Tuning a helical minibinder against a RiboL-PSP-HEPN domain protein

The target, a RiboL-PSP-HEPN domain-containing protein from Xanthomonadales (possibly one domain of it): MSIEELLAELDSWFNEPHLTPPRAKFLSKLATLEYCGWLEERFDELVINVSIECGVRDNEAIKAVIKATHGFTYKSHLREMLVAAIGERGVDAAERAMCLAHPNQLDTLVSALSTLKIARGHLAHNSSLATVPQQITIYAPSWCINQQRIVAKQISHFEVCLLAVSRAIHAAV

The starting binder, 75 residues long: RRREEREERREEREERRERFEENFEEAMEVILEEAREGFEDEMPDEEVERKLREIREELEEIEDDLLDIIDERAD

Backbone model:
């Protein structure tokens, strides 16, 4: 089952007649948490692929960085893992290529990941049954679907730039 | 003998540089093709071609920055 199929199924349940407020919160939490978990796994896979293309022979050091890095934000998590794989200058090169080839897409990706971190944090700190009066944003599963539609394309475009830089570096070895 | 060692190092550096340039050229082609697909939906073909030429020039500057990396890895 793909992440798109999972989110679509959660959205279908969310739109059923007579949905109760506690069930709506459960489905919104589940969609956000499942999507964030998928992003972490996707980024771990991306970093592994980049390191292989760069010619890293001992993947244990990269796997250790991945295991030690928790989350899916760009600057604090994904970028740190990428620097471990291809170095600061390699990441800078890939970022420059991405910004040239796909204007605004990297910035939009970074913002989307930050919004998801905030959304997850709100859900992790609030029970679905909580009655605490606090203004927090709870996103429907369809919001995660829309984020994935945009983010998947942006990740794919960035992956091309990252792998291109990695192949160039590898061939010099 | 020391002259022969210097010539061997020069040849190795030239071979690494040549491999790097070939791989980066292939990478540029992939990057430019994906950029073209995006730009074709937003602007006329003539403007797309001009923009891709500008991007190629910037990618060549990136190539120059990466050459320092390949020289350092030769050690």
């Amino acid at each position: 089952m793909s992440i798109e199929e999972l989110l679509a199924e959660l959205d279908s349940w969310f739109n059923e007649p007579h949905l109760t407020p506690p069930r709506a919160k459960f489905l919104s939490k589940l969609a956000t948490l499942e999507y964030c978990g998928w992003l972490e796994e996707r980024f771990d896979e991306l970093v592994i692929n980049v390191s292989i293309e760069c010619g890293v022979r001992d993947n244990e050091a990269i796997k250790a960085v991945i295991k030690a890095t928790h989350g899916f934000t760009y600057k604090s998590h994904l970028r740190e893992m990428l620097v471990a794989a291809i170095g600061e200058r390699g990441v800078d090169a890939a970022e420059r290529a991405m910004c040239l080839a796909h204007p605004n897409q990297l910035d939009t990706l970074v913002s989307a990941l930050s919004t998801l971190k905030i959304a997850r944090g709100h859900l992790a700190h609030n029970s679905s049954l909580a009655t605490v009066p606090q203004q927090i944003t709870i996103y429907a599963p369809s919001w995660c679907i829309n984020q994935q539609r945009i983010v998947a394309k942006q990740i794919s475009h960035f992956e091309v730039c990252l792998l291109a830089v990695s192949r160039a570096i590898h061939a010099a070895v | 003998r020391r002259r022969e060692e210097r010539e061997e190092r020069r040849e190795e550096r030239e071979e690494r540089r040549e491999r790097f340039e070939e791989n980066f050229e292939e990478a540029m082609e992939v990057i430019l093709e994906e950029a073209r697909e995006g730009f074709e939906d937003e602007m006329p073909d003539e403007e797309v071609e001009r923009k891709l030429r500008e991007i190629r020039e910037e990618l060549e500057e990136i190539e120059d920055d990466l050459l320092d990396i390949i020289d350092e890895r030769a050690d």

The site is mostly helical. One target stretch runs from Arg89 through Ala93, Arg96, Ala97 and Leu100 to a loop holding Pro103. Another presents Val160, Ala164, Ala168, Ile169 and Ala172. The binder's first helix mainly follows the Ala164 stretch, while its second mainly follows the Ala93 stretch.

Every structure and outcome here is computed, not measured. Each round makes one or more swaps in the working design, the best binder so far, and is compared with it.

Problem 1. If we introduce Glu72→Asp, should we expect the binder to improve?

Solution. No, expect no meaningful change. Both acids form a salt bridge from the second helix to target Arg89, so the shorter side chain apparently reaches far enough. The working design keeps Glu72.

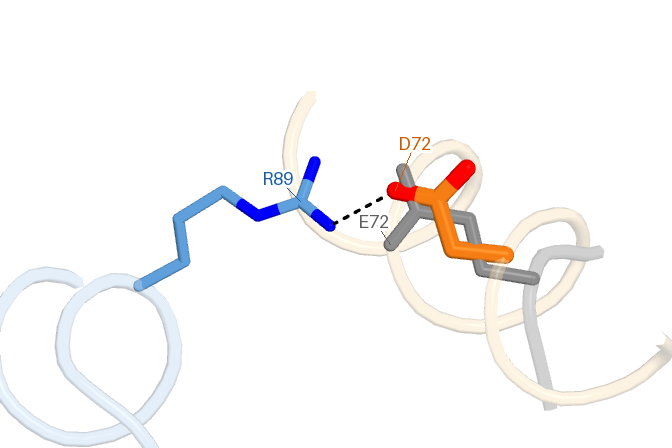
Glu72→Asp beside target Arg89, with the old side chain gray, the new one orange and the target's residues blue. These views use one predicted model apiece and draw its polar contacts as dashes; some don't hold up in repeat predictions, and the text doesn't count them.

Problem 2. Does Leu66→Val compromise predicted binding?

Solution. Yes, predicted binding suffers. On the second helix, Leu66 rests against target Ala93 and Val165, whereas valine only grazes Ala93 and Ile169. Binder Asn23 also loses its hydrogen bond to the backbone of target Arg167. Valine is probably too short to fill this space, and Leu66 stays.

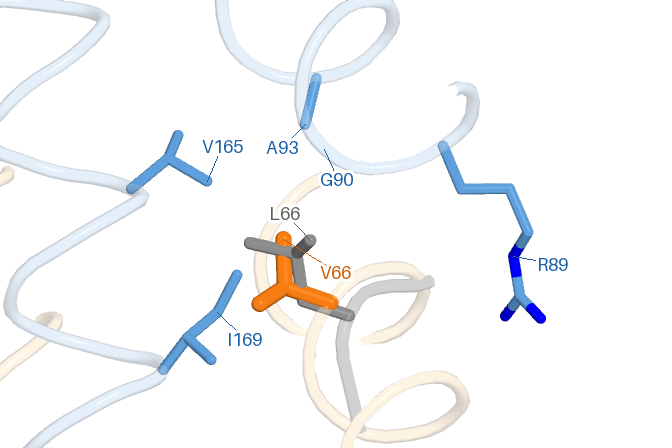
Leu66→Val with target Ala93, Val165 and Ile169.

Problem 3. Is the Phe20→Lys + Glu34→Ile variant predicted to hold the target more tightly?

Solution. Seemingly not; its modelled grip loosens greatly. These first-helix positions start against target Ala168 and Val160, respectively, but the variant cannot be placed reliably on the target. This round alone cannot divide the blame, and both swaps are dropped.

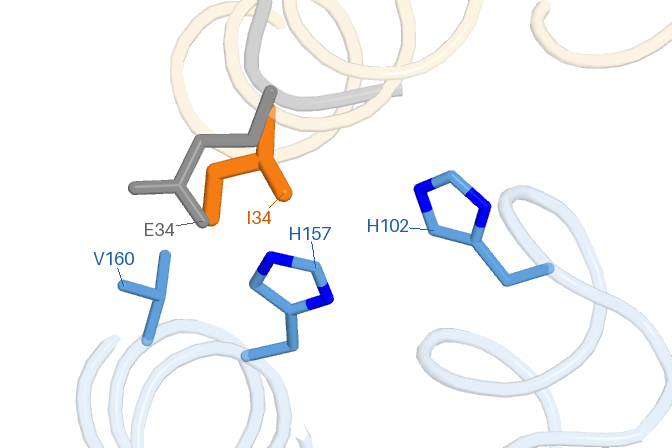
Glu34→Ile, one of the paired swaps, with target His102, His157 and Val160.

Problem 4. Should we expect an improvement from Glu34→Ile alone?

Solution. No, expect a steep decline, so the swap is discarded. Isoleucine might seem a natural partner for target Val160, yet no trustworthy arrangement emerges to show what goes amiss. This swap suffices to explain the previous round, leaving the effect of binder Lys20 unknown.

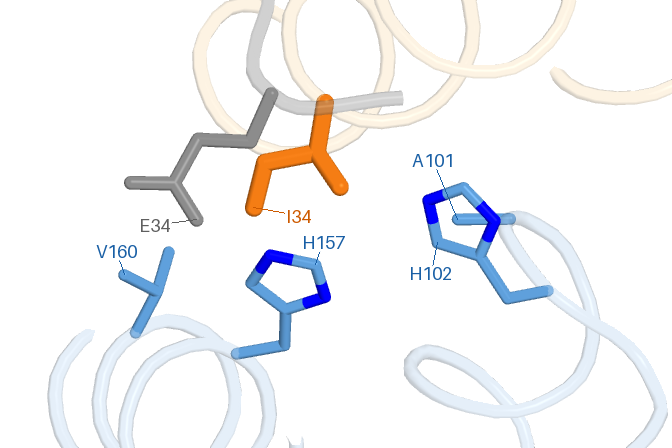
Glu34→Ile with target Ala101, His102, His157 and Val160.

Problem 5. Would Arg16→Lys compromise modelled binding?

Solution. No, binding is predicted to stay about the same. Either long, positive side chain lies against target Ala172 from the first helix. Elsewhere, binder Asp65 gains a backbone hydrogen bond to target Arg89, while binder Arg73 leaves target Ile169. Arg16 remains.

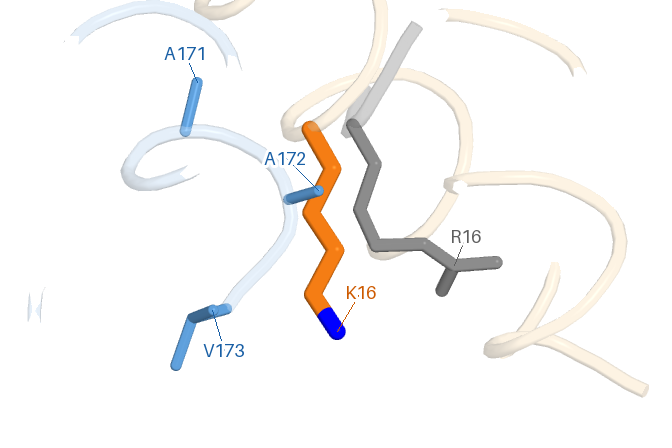
Arg16→Lys beside target Ala171, Ala172 and Val173.

Problem 6. Does the Ile31→Phe variant hold on more tightly in the prediction?

Solution. Seemingly not; its predicted hold is far weaker. Ile31, on the first helix, meets target Ala164, and with phenylalanine the binder's placement becomes uncertain. The ring may be too bulky for closely apposed helices, though no dependable contacts confirm this. Ile31 stays.

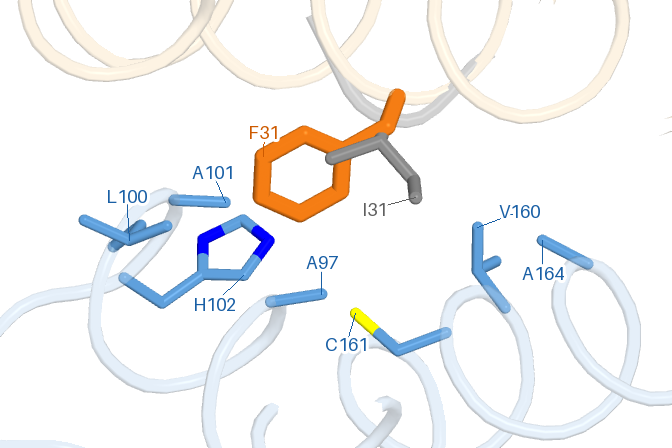
Ile31→Phe laid onto the earlier design's pose, with target Ala97, Leu100, Val160, Cys161 and Ala164.

Problem 7. If we introduce Glu34→Arg, should we expect a better binder?

Solution. Yes, a large improvement is expected, and Arg34 enters the working design. Arginine leans on target Val160 just as glutamate does, so the contacts do not explain the gain. Both have a flexible stem and a polar tip, which may suit this spot better than branched, oily isoleucine.

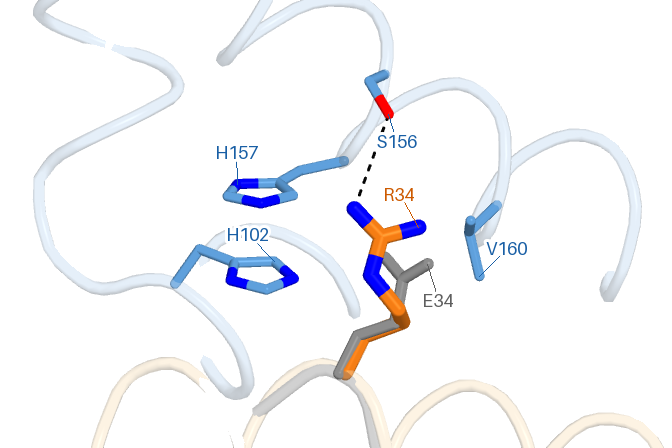
Glu34→Arg with target His102, Ser156, His157 and Val160.

Problem 8. Is Arg16→Gln + Ile69→Arg expected to compromise binding?

Solution. Yes, computed binding weakens, and neither swap is kept. Gln16 preserves the contact with target Ala172. On the second helix, Arg69 lies against target Arg89 as isoleucine does, but brings two positive charges together. Binder Leu66 and Ile70 also lose some packing. Repulsion is a plausible cause, although the swaps are not tested separately.

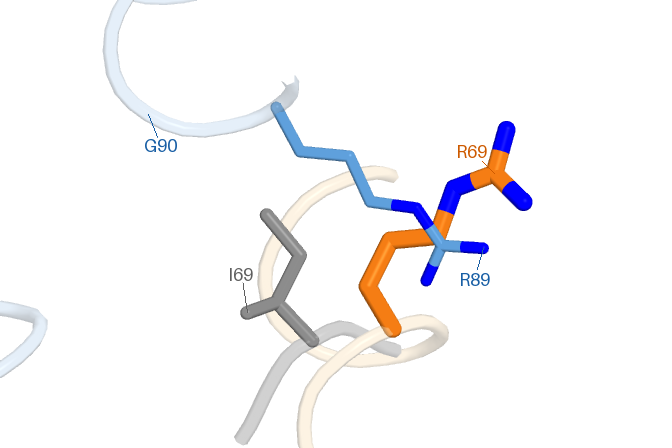
Ile69→Arg beside target Arg89 and Gly90.

Problem 9. Does the Leu59→Ala variant have a tighter predicted grip?

Solution. Seemingly not; its modelled grip loosens. Leu59 reaches from the second helix to target Ala97, while alanine makes no lasting contact. Binder Phe24 and Ile62 also lose touch with target Ala168 and Ala93, respectively. The small target alanine probably needs a longer partner, and Leu59 stays.

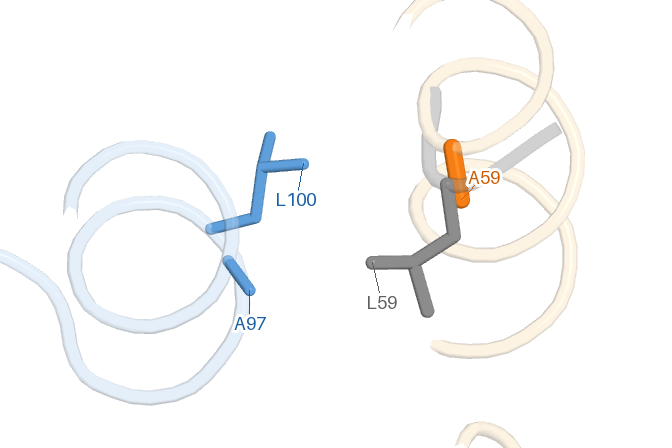
Leu59→Ala with target Ala97 and Leu100.

Problem 10. Should we expect Ala27→Ile + Leu59→Val to improve the binder?

Solution. No, expect a large decline, and the pair is dropped. Binder Ala27 faces target Ala164 and binder Leu59 faces target Ala97, but the variant has no reliable docking arrangement. Crowding at 27, lost reach at 59, or both could be responsible.

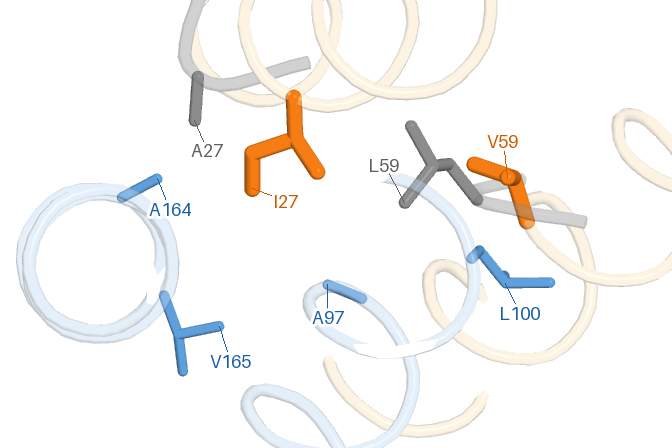
Ala27→Ile + Leu59→Val with target Ala97, Leu100, Ala164 and Val165.

Problem 11. Does Ile69→Tyr compromise computed binding?

Solution. It doesn't; it strengthens predicted binding, and Tyr69 joins the working design. Tyrosine keeps the contact with target Arg89 and adds a hydrogen bond to the backbone of target Ile86. An uncharged ring tipped with a hydroxyl can do both jobs, which may outweigh some lost packing at binder Ile62 and Leu66.

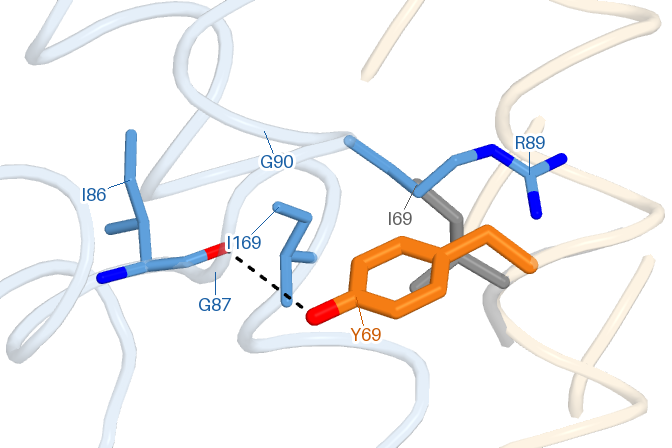
Ile69→Tyr with target Ile86, Gly87, Arg89 and Ile169.

Problem 12. Is the Ile62→Tyr variant expected to hold on more tightly?

Solution. Seemingly not; its predicted grip stays similar. From the second helix, tyrosine keeps isoleucine's contacts with target Ala93 and Arg96 and also reaches Asp92. The salt bridge to target Arg96 passes from binder Asp65 to Glu58, suggesting a rearrangement with little net benefit. Ile62 remains.

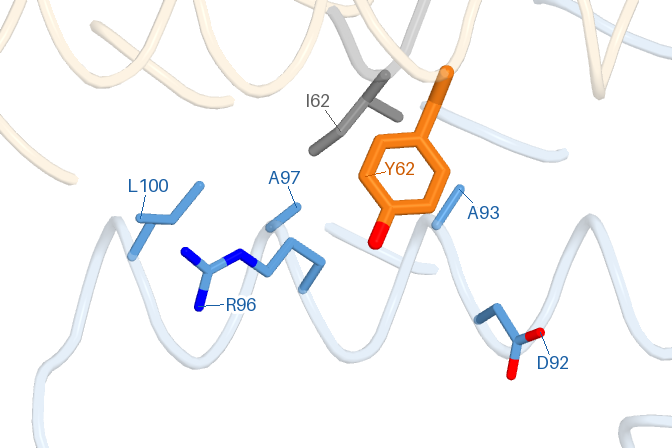
Ile62→Tyr with target Asp92, Ala93, Arg96 and Ala97.

Problem 13. If we introduce Phe39→Trp + Glu58→Met, should we expect an improvement?

Solution. No, expect a decline. First-helix Phe39 sits against target Pro103, whereas the larger tryptophan merely brushes Leu100, Ala101 and Pro103. Met58 retains glutamate's contact with target Leu100, and binder Arg34 shifts from target Val160 to His102 and His157. A poorly seated ring could contribute, but neither swap is isolated, and neither is kept.

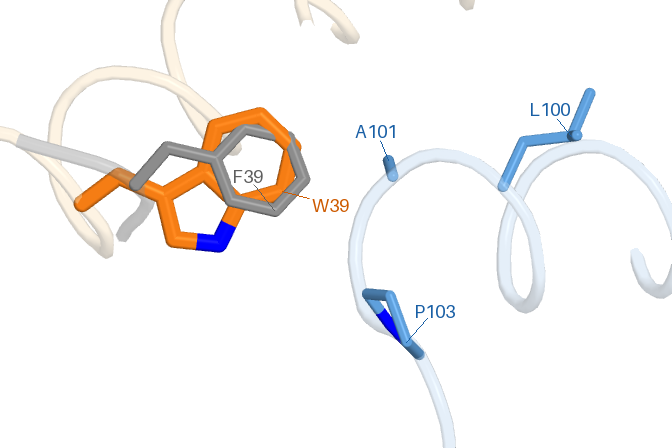
Phe39→Trp with target Leu100, Ala101 and Pro103.

Problem 14. Would Ile62→Leu + Arg73→Trp compromise predicted binding?

Solution. No, modelled binding is essentially unchanged. Leucine keeps the contacts with target Ala93 and Arg96. Near the binder's end, Arg73 only skims the target, while tryptophan settles against target Ile86, Ile169 and Ala172. Binder Asn23 and Ile70 lose contacts, however, perhaps offsetting the added packing. The pair is not adopted.

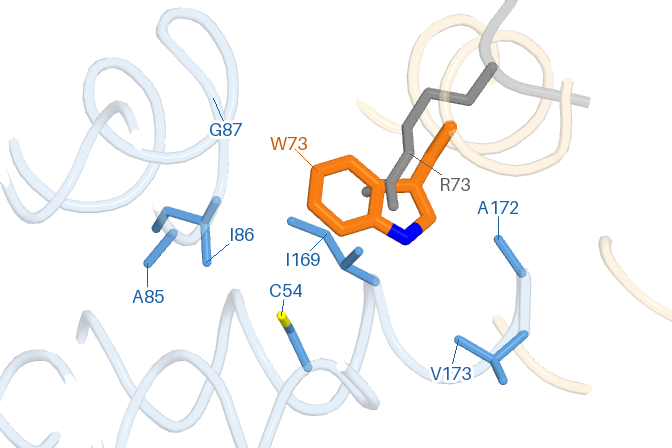
Arg73→Trp with target Cys54, Ile86, Ile169, Ala172 and Val173.

Problem 15. Does the Arg34→Glu + Phe39→Leu variant have a tighter modelled hold?

Solution. Seemingly not; its predicted hold is similar, and the working design stands. Glu34 still meets target Val160 but trades arginine's hydrogen bond to target Ser156 for one to His102. Leu39 loses the contact with target Pro103. Undoing round 7 costs surprisingly little here, so arginine's advantage may depend on the rest of the binder.

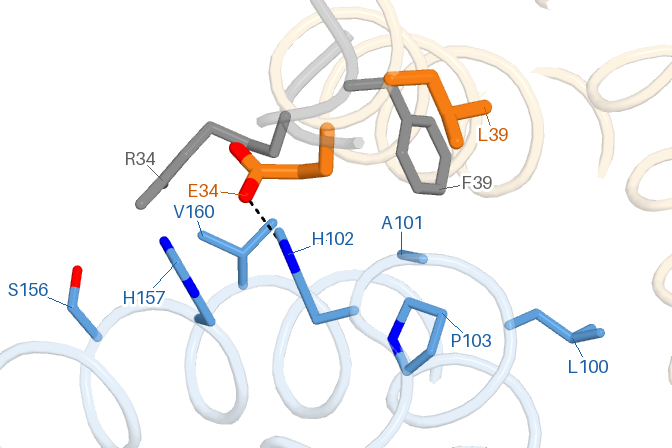
Arg34→Glu + Phe39→Leu with target His102, Pro103, Ser156 and Val160.

Problem 16. Should we expect a better binder from Leu66→Ile + Glu72→Ala?

Solution. No, expect a decline, so both swaps are set aside. Ile66 still touches target Ala93, but Ala72 cannot form the salt bridge to target Arg89. The missing charge is a plausible cause, though isoleucine branches close to the backbone like the valine of round 2 and may also fit less well.

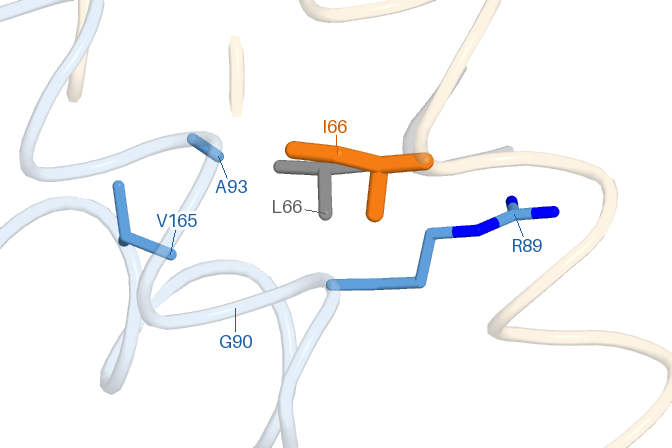
Leu66→Ile with target Arg89, Gly90, Ala93 and Val165.

Problem 17. Is Phe20→Val + Ile70→Val predicted to compromise binding?

Solution. It isn't; predicted binding strengthens, and both swaps enter the working design. Val20 keeps the contact with target Ala168 and adds Ala172, while second-helix Val70 retains target Ile169 and Ala172. Binder Asn23 gains a hydrogen bond to the backbone of target Ala168, and binder Phe24 reaches target Ala164, although binder Ile31 and Arg34 lose packing. Smaller side chains may let this end settle closer, but the credit belongs to the pair.

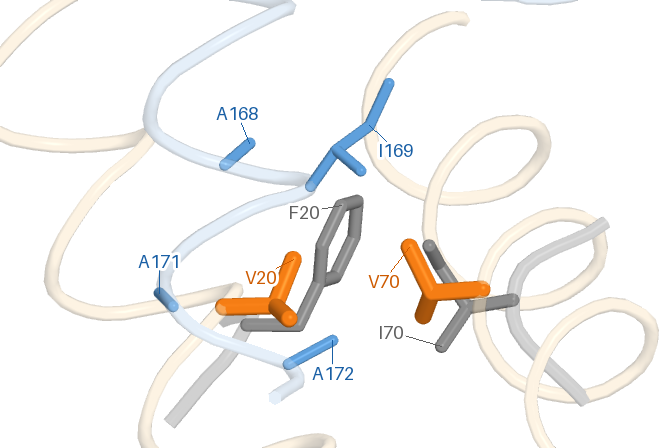
Phe20→Val + Ile70→Val with target Ala168, Ile169, Ala171 and Ala172.

Problem 18. Is the Asp68→Arg variant predicted to grip more tightly?

Solution. Seemingly not; its computed grip stays similar. Second-helix Asp68 now makes only glancing contact with target Arg89. Arginine puts a like charge nearby, and binder Asp65 loses its backbone hydrogen bond to that residue. This position may be peripheral enough to tolerate the reversal. Asp68 stays.

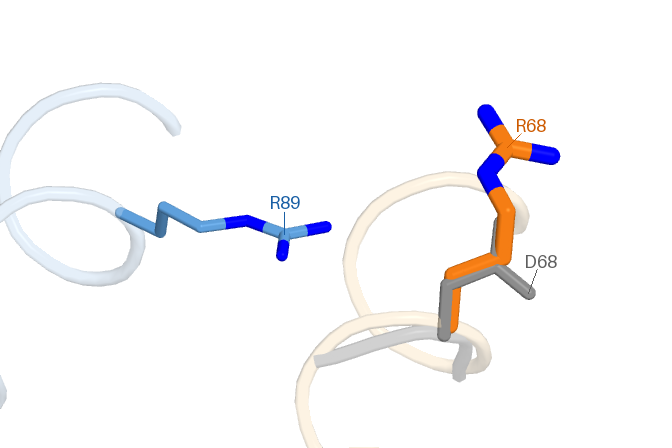
Asp68→Arg beside target Arg89.

The best design overall comes from round 17 and carries Phe20→Val + Glu34→Arg + Ile69→Tyr + Ile70→Val. It is predicted to bind far better than the start, with a confidently modelled interface.

Its sequence: RRREEREERREEREERRERVEENFEEAMEVILERAREGFEDEMPDEEVERKLREIREELEEIEDDLLDYVDERAD

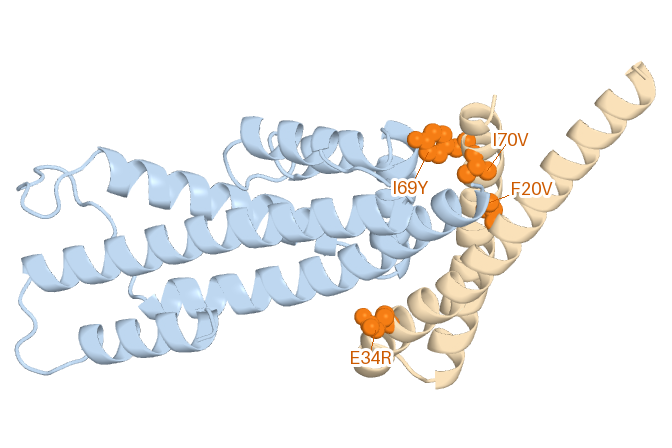
The whole final complex, with the target pale blue, the binder pale orange and the side chains that differ from the start as orange spheres.

Against this alanine-rich target, the predictions favor hydrophobic side chains of well-matched size. Binder Leu59 and Leu66 reach target Ala97 and Ala93, and shortening either is unfavorable. Between them, position 62 appears to accept isoleucine, leucine or tyrosine. Valines at binder 20 and 70 are favored as a pair around target Ala172. Binder Phe24 and Ala27 cover target Ala164, binder Phe39 meets target Pro103, and binder Arg19 and Asn23 hydrogen-bond to the target's backbone.

Around target Arg89, the predictions favor tyrosine at binder 69 and probably an acid of either length at 72, while binder Asp65 pairs with target Arg96. At binder 34 they favor a long, polar side chain, with arginine's advantage unexplained and possibly dependent on context. They argue most clearly against isoleucine at 34 and phenylalanine at 31. On the weaker evidence of paired swaps, they also discourage extra bulk at 27 or 39 and a positive charge at 69.